# Nanobody designs against a Streptomyces STAS protein

The starting design is a nanobody modelled against the sulfate transporter/antisigma-factor antagonist STAS from Streptomyces, which it meets with all three CDR loops and part of its framework.

Starting nanobody: QLQLVESGGGLVQPGGSLRLSCEASGFTVESYFMYWYRQAPGKQRELVAFIATRGTTNYADSVKGRFTISRDNAKNTVYLQMNSLRPEDTAIYYCVTDEYTGGGKKVYWGKGTPVTVSS

Target, possibly a single domain of the protein: MLTVHRTRHHNGGAELTAYREAYTGGEWQLYVAGEFDEATTGPLADVLDDACRQRAWRIVIDCSAVTFADVAFLRALLTPHAHDIQVVLASPSTAVRRLLQATGTVNRFPVTRRAWSTPTR

Modelled complex:
Amino acid sequence: MLTVHRTRHHNGGAELTAYREAYTGGEWQLYVAGEFDEATTGPLADVLDDACRQRAWRIVIDCSAVTFADVAFLRALLTPHAHDIQVVLASPSTAVRRLLQATGTVNRFPVTRRAWSTPTR
Amino acid sequence: QLQLVESGGGLVQPGGSLRLSCEASGFTVESYFMYWYRQAPGKQRELVAFIATRGTTNYADSVKGRFTISRDNAKNTVYLQMNSLRPEDTAIYYCVTDEYTGGGKKVYWGKGTPVTVSS
């Protein structure tokens, strides 16, 4: 059962919403949308760093609405791996899939359809 | 075929110790996050401890300092060493793993091994 600890950020063309699993705090879900580059990825990097500091072990990121992503986005996604934290991509958009293919990192991230229902507000 | 078989439960006095074992087949425990959950009568299942793929561990606050999760990759087995047991640790203990597939999250539960802490 998820208890929602929602945090929303807007930064240029990028949007992020974060949720945490209440029982352990160890599985986080993020929704990301829009364009992610060096100028817009900061809030995502901050939330991922926060998850690491709070000892998350799995982060599921719904990337279905990402319209552009470059190496800044990928670098942010790779940071949790250094902390024994699994990053799972849910429904990655064409932009995200192309980035992973171009950088040879497809095998670094398990891919799934939506892990659970999006909470309603 | 993924299977998890727990053993080592039983009756123990308060302050005593038990070691639970979980033998896995159909996958390598080193490649999966491995969890111990417990469920006391009339209560919801709760996470007790986990061990991540590179060995990072975590514990519920109620068991920190008393319980230790570990694994033996050569035996494909995960352990839960339970020390300083209390009556409130009485529960059925489950070995659990999960994975994300293209179809979503799948969770695999063992049959459970009962632990009773009683005078």

Numbering is sequential along each chain and follows no antibody scheme. The binder's Phe33, Tyr35, Leu47 and Phe50 gather around target Trp57, while CDR2 hydrogen-bonds to target Asp84. In CDR3, Tyr100 lies against the target's strands, Asp98 pairs with target Arg58, and the backbone bonds to target Thr112 and Arg113.

All structures and effects on binding here come from computation, not experiment.

## Design 1: Gly103Asp

What happens when this CDR3 glycine becomes acidic?

Prediction: Computed binding goes up sharply. Glycine only grazes target Thr112, whereas aspartate forms a salt bridge with target Arg113, the likely source of the gain. Binder Phe33 also picks up contact with target Arg58. This becomes the running best.

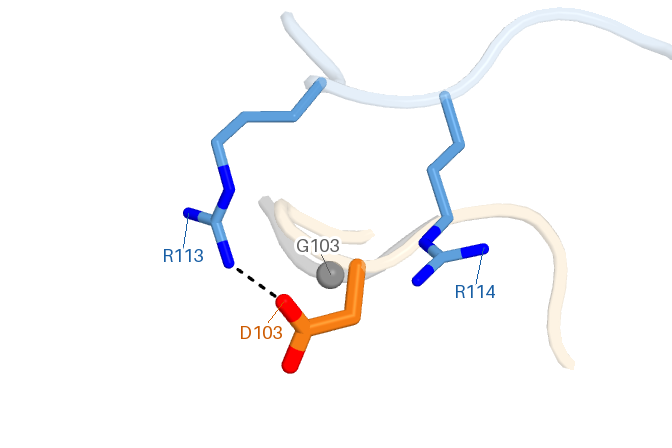
Gly103Asp beside target Arg113 and Arg114, with the old residue gray, the new orange and the target blue. In every panel, a dashed line is a polar contact in that particular model; only those that persist from model to model count as bonds in the text.

## Design 2: Phe33Ile, Asn58Asp, Tyr100Arg, Gly102Tyr

How does the running best respond to changes across all three CDRs?

Prediction: It is expected to become a much weaker binder, and the changes are dropped. No reliable pose emerges. Losing the rings that rest on target Trp57 (Phe33) and Val60 and Val88 (Tyr100) may matter, but no single change can be blamed.

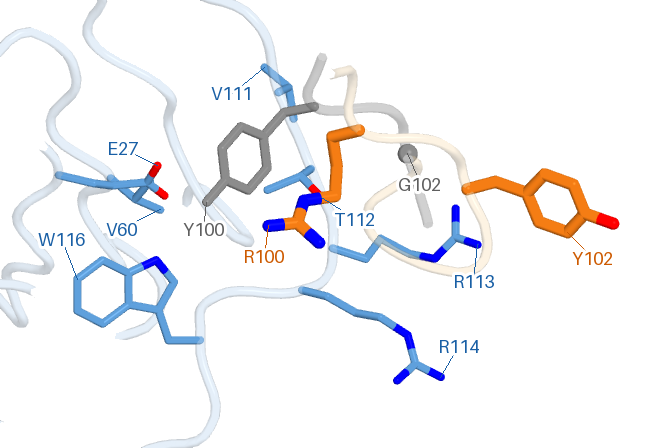
Tyr100Arg and Gly102Tyr laid onto the earlier pose, near target Glu27, Val60 and Arg113.

## Design 3: Arg54Gly, Tyr100Pro, Gly102Ser, Gly104Arg

What if CDR2 gives up an arginine while CDR3 is remodelled?

Prediction: Predicted binding is greatly reduced. The variant cannot be placed with confidence. In the running best, Arg54 bonds to target His81 and Asp84, and the glycines to target Arg113 and Thr112. Adding proline and replacing glycines could distort CDR3.

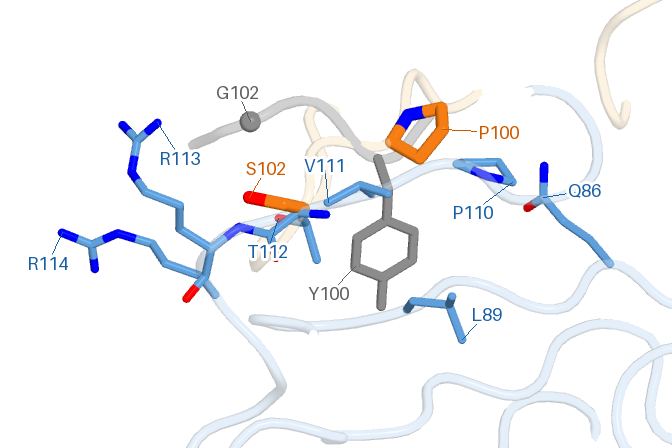
Tyr100Pro and Gly102Ser overlaid on the earlier pose, beside target Val111, Thr112 and Arg113.

## Design 4: Phe33Ile, Thr53Glu, Tyr100Pro, Gly102Ser

What comes of combining proline and serine in CDR3 with changes in CDR1 and CDR2?

Prediction: This design falls far behind in the prediction, and its pose is uncertain. It removes aromatic packing at positions 33 and 100 and puts an acid where Thr53 bonds to target Asp84, possibly causing repulsion.

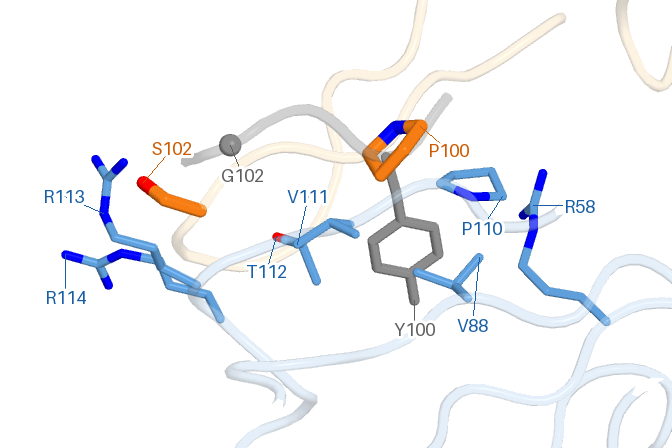
Tyr100Pro and Gly102Ser superimposed on the earlier pose, with target Arg58, Val88 and Arg113.

## Design 5: Arg54Ala

What does shortening this CDR2 side chain do by itself?

Prediction: The change is predicted to impair binding and is not kept. Alanine retains the backbone hydrogen bond and packing with target Asp84 but loses the bond to the backbone of target His81. So small a side chain may cover this site less well.

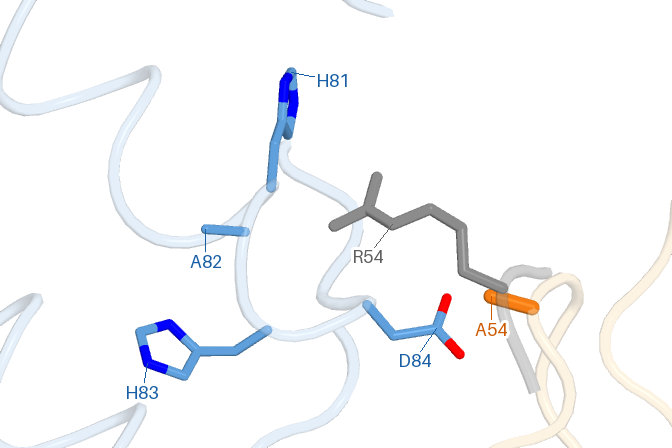
Arg54Ala beside target His81, Ala82, His83 and Asp84.

## Design 6: Thr56Asn

How does exchanging one polar CDR2 residue for another play out?

Prediction: Computed binding drops steeply. Threonine nestles against target Asp84 and bonds to it through both side chain and backbone, while asparagine finds no lasting contact. Binder Arg54 also loses its hydrogen bonds, and Phe33 leaves target Gln86, suggesting that Thr56 helps seat the whole region.

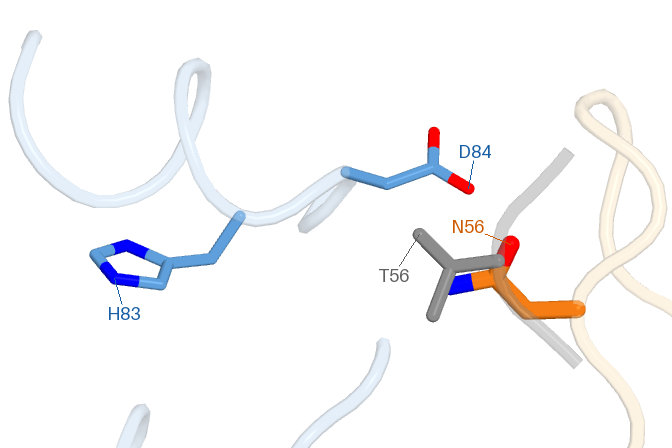
Thr56Asn next to target His83 and Asp84.

## Design 7: Tyr100Phe

What follows from removing this CDR3 tyrosine's hydroxyl?

Prediction: A much weaker binder is expected. The ring still lies against target Arg58, Val60, Val88 and Thr112, but its hydrogen bond and packing with target Glu27 disappear. The hydroxyl appears valuable here, and a new backbone bond from binder Arg45 to target Tyr23 does not compensate.

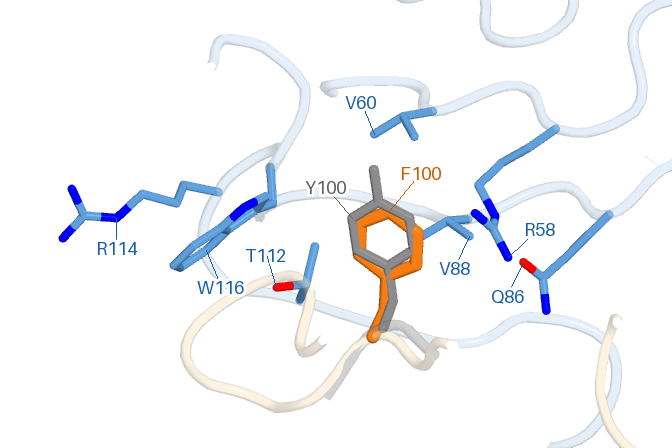
Tyr100Phe among target Arg58, Val60, Val88 and Thr112.

## Design 8: Arg54Ala, Gly102Met

What if alanine in CDR2 comes with methionine in CDR3?

Prediction: Predicted binding is essentially unchanged, so design 1 remains the running best. Methionine keeps the backbone bond to target Arg113 and adds packing against target Val111 and Arg113, which may offset the cost of Arg54Ala. Elsewhere, binder Arg45 bonds to target Tyr23 and Phe33 loses touch with target Arg58.

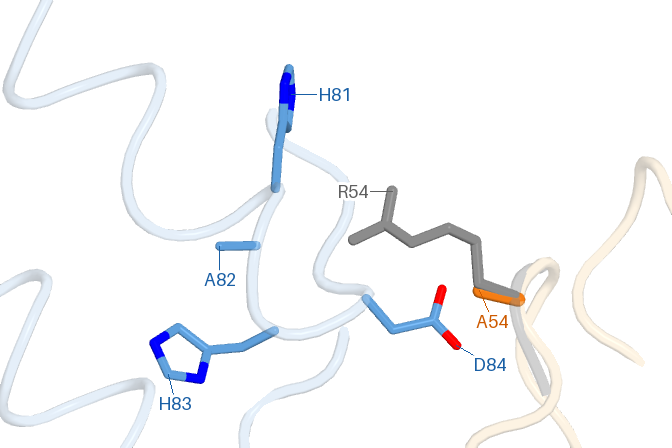
Arg54Ala with target residues His81 through Asp84.

## Design 9: Phe50Ile, Arg54Ala

And if that alanine is paired with isoleucine in CDR2?

Prediction: Computed binding stays about level, and neither change is kept. Ile50 contacts target Trp57 as phenylalanine does, although binder Tyr35 no longer reaches it. New backbone bonds form to target Tyr23 and Arg55. Isoleucine seems to make up for Arg54Ala, perhaps by letting the binder settle differently.

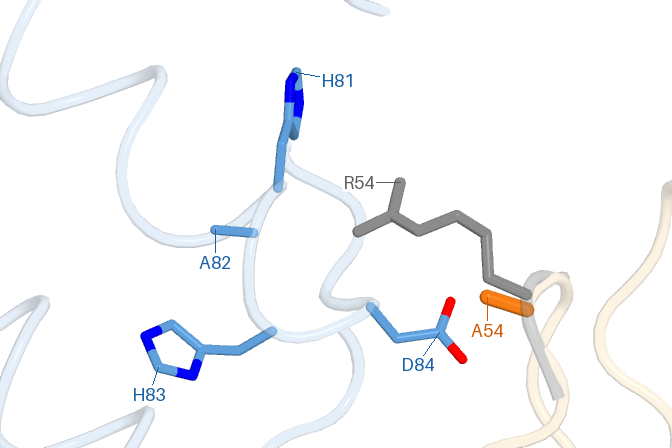
Arg54Ala near target His81 and Asp84.

## Design 10: Phe50Ile, Ala52Leu

How does CDR2 fare with less bulk at position 50 and more at 52?

Prediction: The pair comes out ahead in the prediction. Ala52 only brushes target Asp84, while leucine rests against both Asp84 and Trp57, plausibly filling space between them. Ile50 stays on target Trp57, and binder Tyr35 again loses that contact. Both changes join Gly103Asp in the running best.

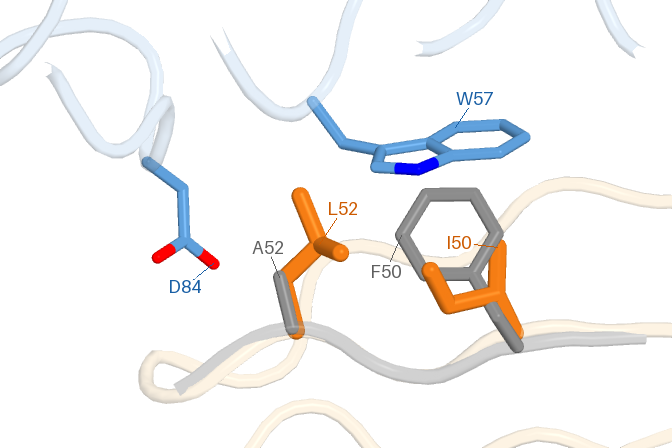
Ala52Leu and Phe50Ile beside target Trp57 and Asp84.

## Design 11: Phe33Ile, Ile50Phe, Arg54Thr, Gly102Tyr

What happens when Phe50 returns alongside a further change in each CDR?

Prediction: Binding is predicted to suffer greatly. Tyr102 adds contacts with target Thr112 and Arg113, and Phe50 still meets target Trp57, but Ile33 hardly reaches the surface that phenylalanine covers. Although Thr54 bonds to target Asp84, binder Thr53, Gly55 and Thr56 lose hydrogen bonds to it. Either loosened region could contribute.

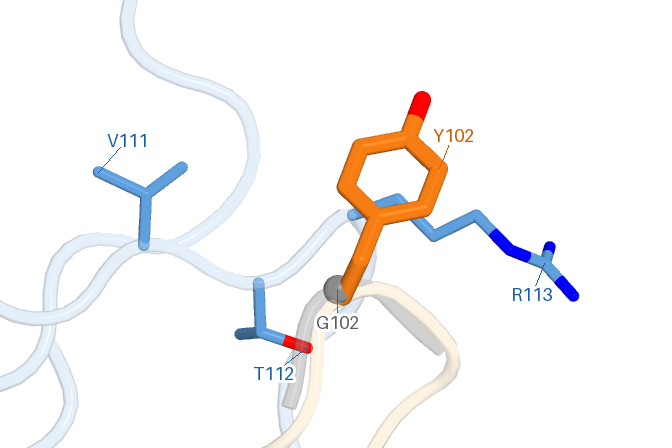
Gly102Tyr alongside target Val111, Thr112 and Arg113.

## Design 12: Asp98Asn

What is the effect of neutralizing this CDR3 aspartate?

Prediction: Computed binding goes down by a wide margin. The salt bridge with target Arg58 becomes a hydrogen bond, and binder Gly55 loses its backbone bond to target Asp84. Since the side chains are similar in shape, charge is probably what counts.

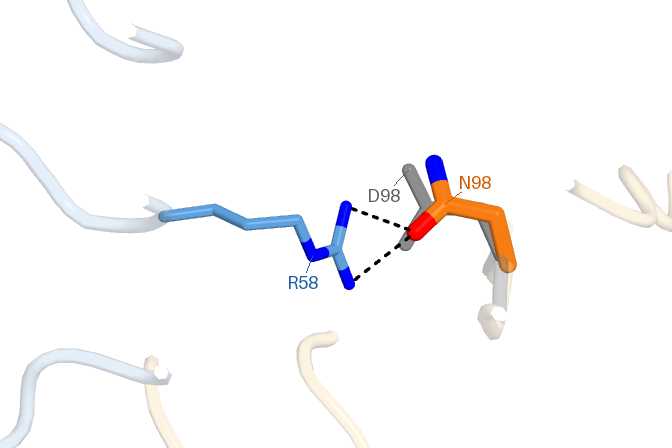
Asp98Asn facing target Arg58.

## Design 13: Leu52Ile

How do these two isomers compare in CDR2?

Prediction: Isoleucine is expected to give a weaker binder, so design 10 stays the running best. Ile52 touches target Asp84 but not Trp57, and neighbouring CDR2 residues lose hydrogen bonds to Asp84. Binder Lys64 also approaches the like-charged target Arg55. Branching nearer the backbone may fit this space poorly.

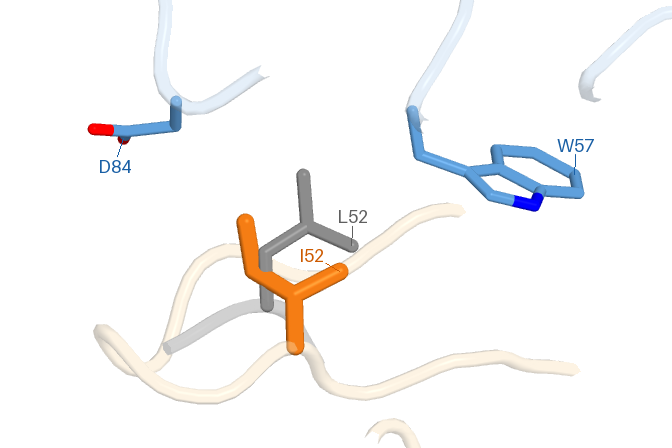
Leu52Ile with target Trp57 and Asp84.

## Design 14: Thr53Arg, Gly102Met, Asp103Glu, Lys105Leu

What does an arginine in CDR2 do together with three CDR3 changes?

Prediction: Predicted binding is improved, and all four changes enter the running best. Position 53 trades a hydrogen bond with target Asp84 for packing against target Gln86. Met102 adds contact with target Val111 and Arg113, and Glu103 preserves the salt bridge to Arg113.

Leu105 gives up a salt bridge with target Glu27 but removes a positive charge near target Arg58. The individual contributions cannot be separated. Binder Tyr100 also loses contact with Glu27, so that interaction may not fully explain design 7.

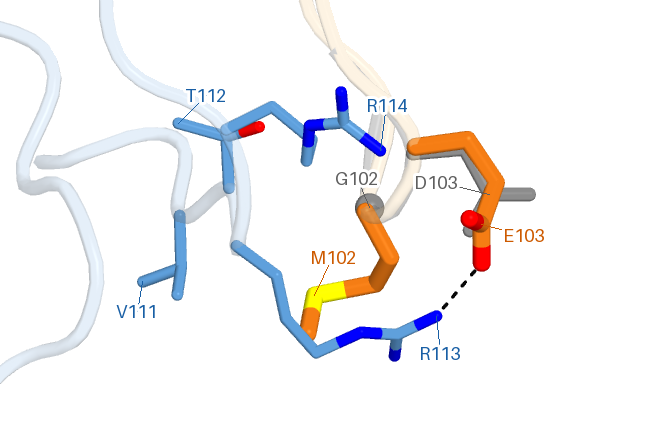
Gly102Met and Asp103Glu along target residues Val111 through Arg114.

## Design 15: Arg54Leu

What if position 54 in CDR2 carries leucine?

Prediction: Computed binding is about the same, and arginine is retained. Like alanine, leucine keeps the contacts with target Asp84 and lacks the bond to target His81. That bond therefore looks dispensable in this background, where side-chain bulk may be enough.

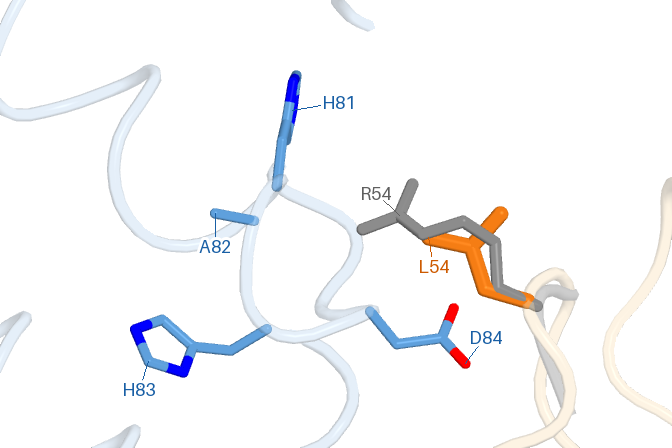
Arg54Leu beside target His81, Ala82, His83 and Asp84.

## Design 16: Phe33Ile, Tyr100Phe

How does altering aromatic residues in both CDR1 and CDR3 turn out?

Prediction: The pair is predicted to impair binding severely. With no dependable pose, new contacts cannot explain the result. It does agree with the cost of Tyr100Phe alone and with Ile33's poor reach toward target Trp57 in design 11.

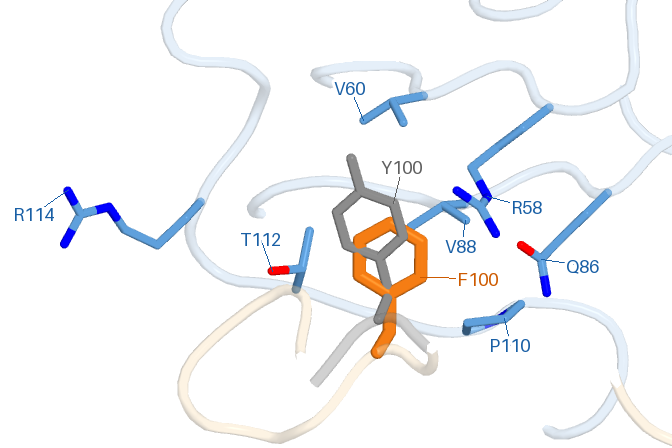
Tyr100Phe placed on the earlier pose, among target Arg58, Val60, Val88 and Thr112.

## Design 17: Ile50Phe, Arg53Thr

What happens when two CDR2 positions revert to their starting residues?

Prediction: This design lands far behind the running best in the prediction. Phe50 still lies on target Trp57, though binder Asn58 loses that contact. Thr53 swaps packing against target Gln86 for a bond to target Asp84, and binder Arg45 gains one to target Tyr23. These modest shifts do not explain so large a drop.

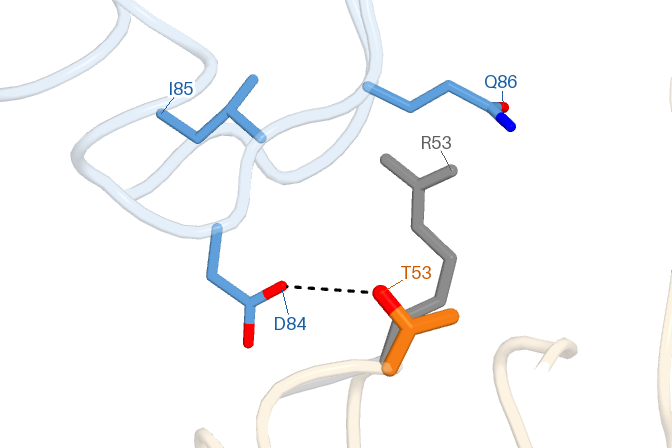
Arg53Thr near target Asp84, Ile85 and Gln86.

## Design 18: Phe33His

What does a smaller, more polar ring do in CDR1?

Prediction: Predicted binding is roughly unchanged, and phenylalanine stays. Histidine keeps contact with target Trp57 while losing Arg58 and Gln86, which suggests that a ring against Trp57 is this position's main contribution.

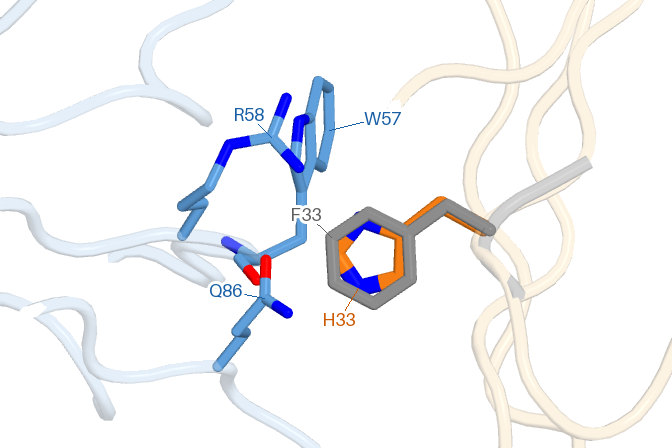
Phe33His beside target Trp57, Arg58 and Gln86.

## The overall best design

Design 14 ranks highest and is expected to be a much stronger binder than the start, with a confidently modelled interface. It carries Phe50Ile, Ala52Leu, Thr53Arg, Gly102Met, Gly103Glu and Lys105Leu.

Final sequence: QLQLVESGGGLVQPGGSLRLSCEASGFTVESYFMYWYRQAPGKQRELVAIILRRGTTNYADSVKGRFTISRDNAKNTVYLQMNSLRPEDTAIYYCVTDEYTMEGLKVYWGKGTPVTVSS

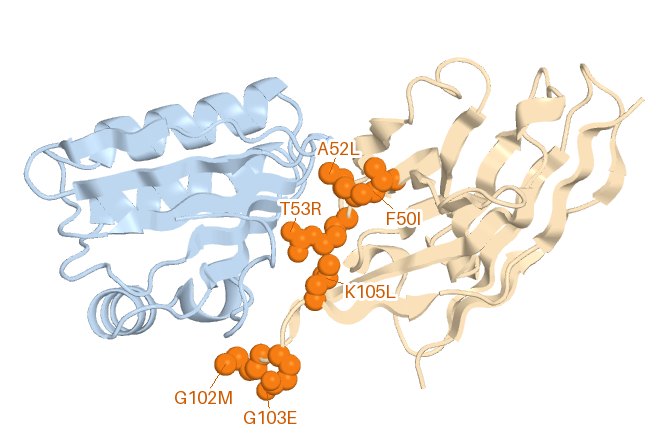
The final complex, with the target pale blue, the binder pale orange and side chains that differ from the start as orange spheres.

## What this target wants from a binder

Around target Trp57, the predictions favor a ring at binder position 33, either phenylalanine or histidine, and leucine at 52 reaching across to target Asp84. Ile50 and Arg53 are favored as a pair over their starting residues. At target Asp84, binder Thr56 appears to anchor the CDR2 hydrogen bonds, while position 54 accepts arginine or leucine.

In CDR3, they favor aspartate at 98 facing target Arg58, tyrosine at 100 over target Val60 and Val88, and an acid at 103 facing target Arg113. Methionine at 102 seems to add useful packing, whereas Leu105 is supported only as part of a group.

The changes to avoid, on these predictions, are neutralizing Asp98, removing the Tyr100 hydroxyl, putting asparagine at 56 or isoleucine at 52, and trimming Arg54 to alanine on its own. Isoleucine at 33 and proline or arginine at 100 are also suspect, though seen only in combinations. At this interface, even a conservative change can carry a large cost in predicted binding.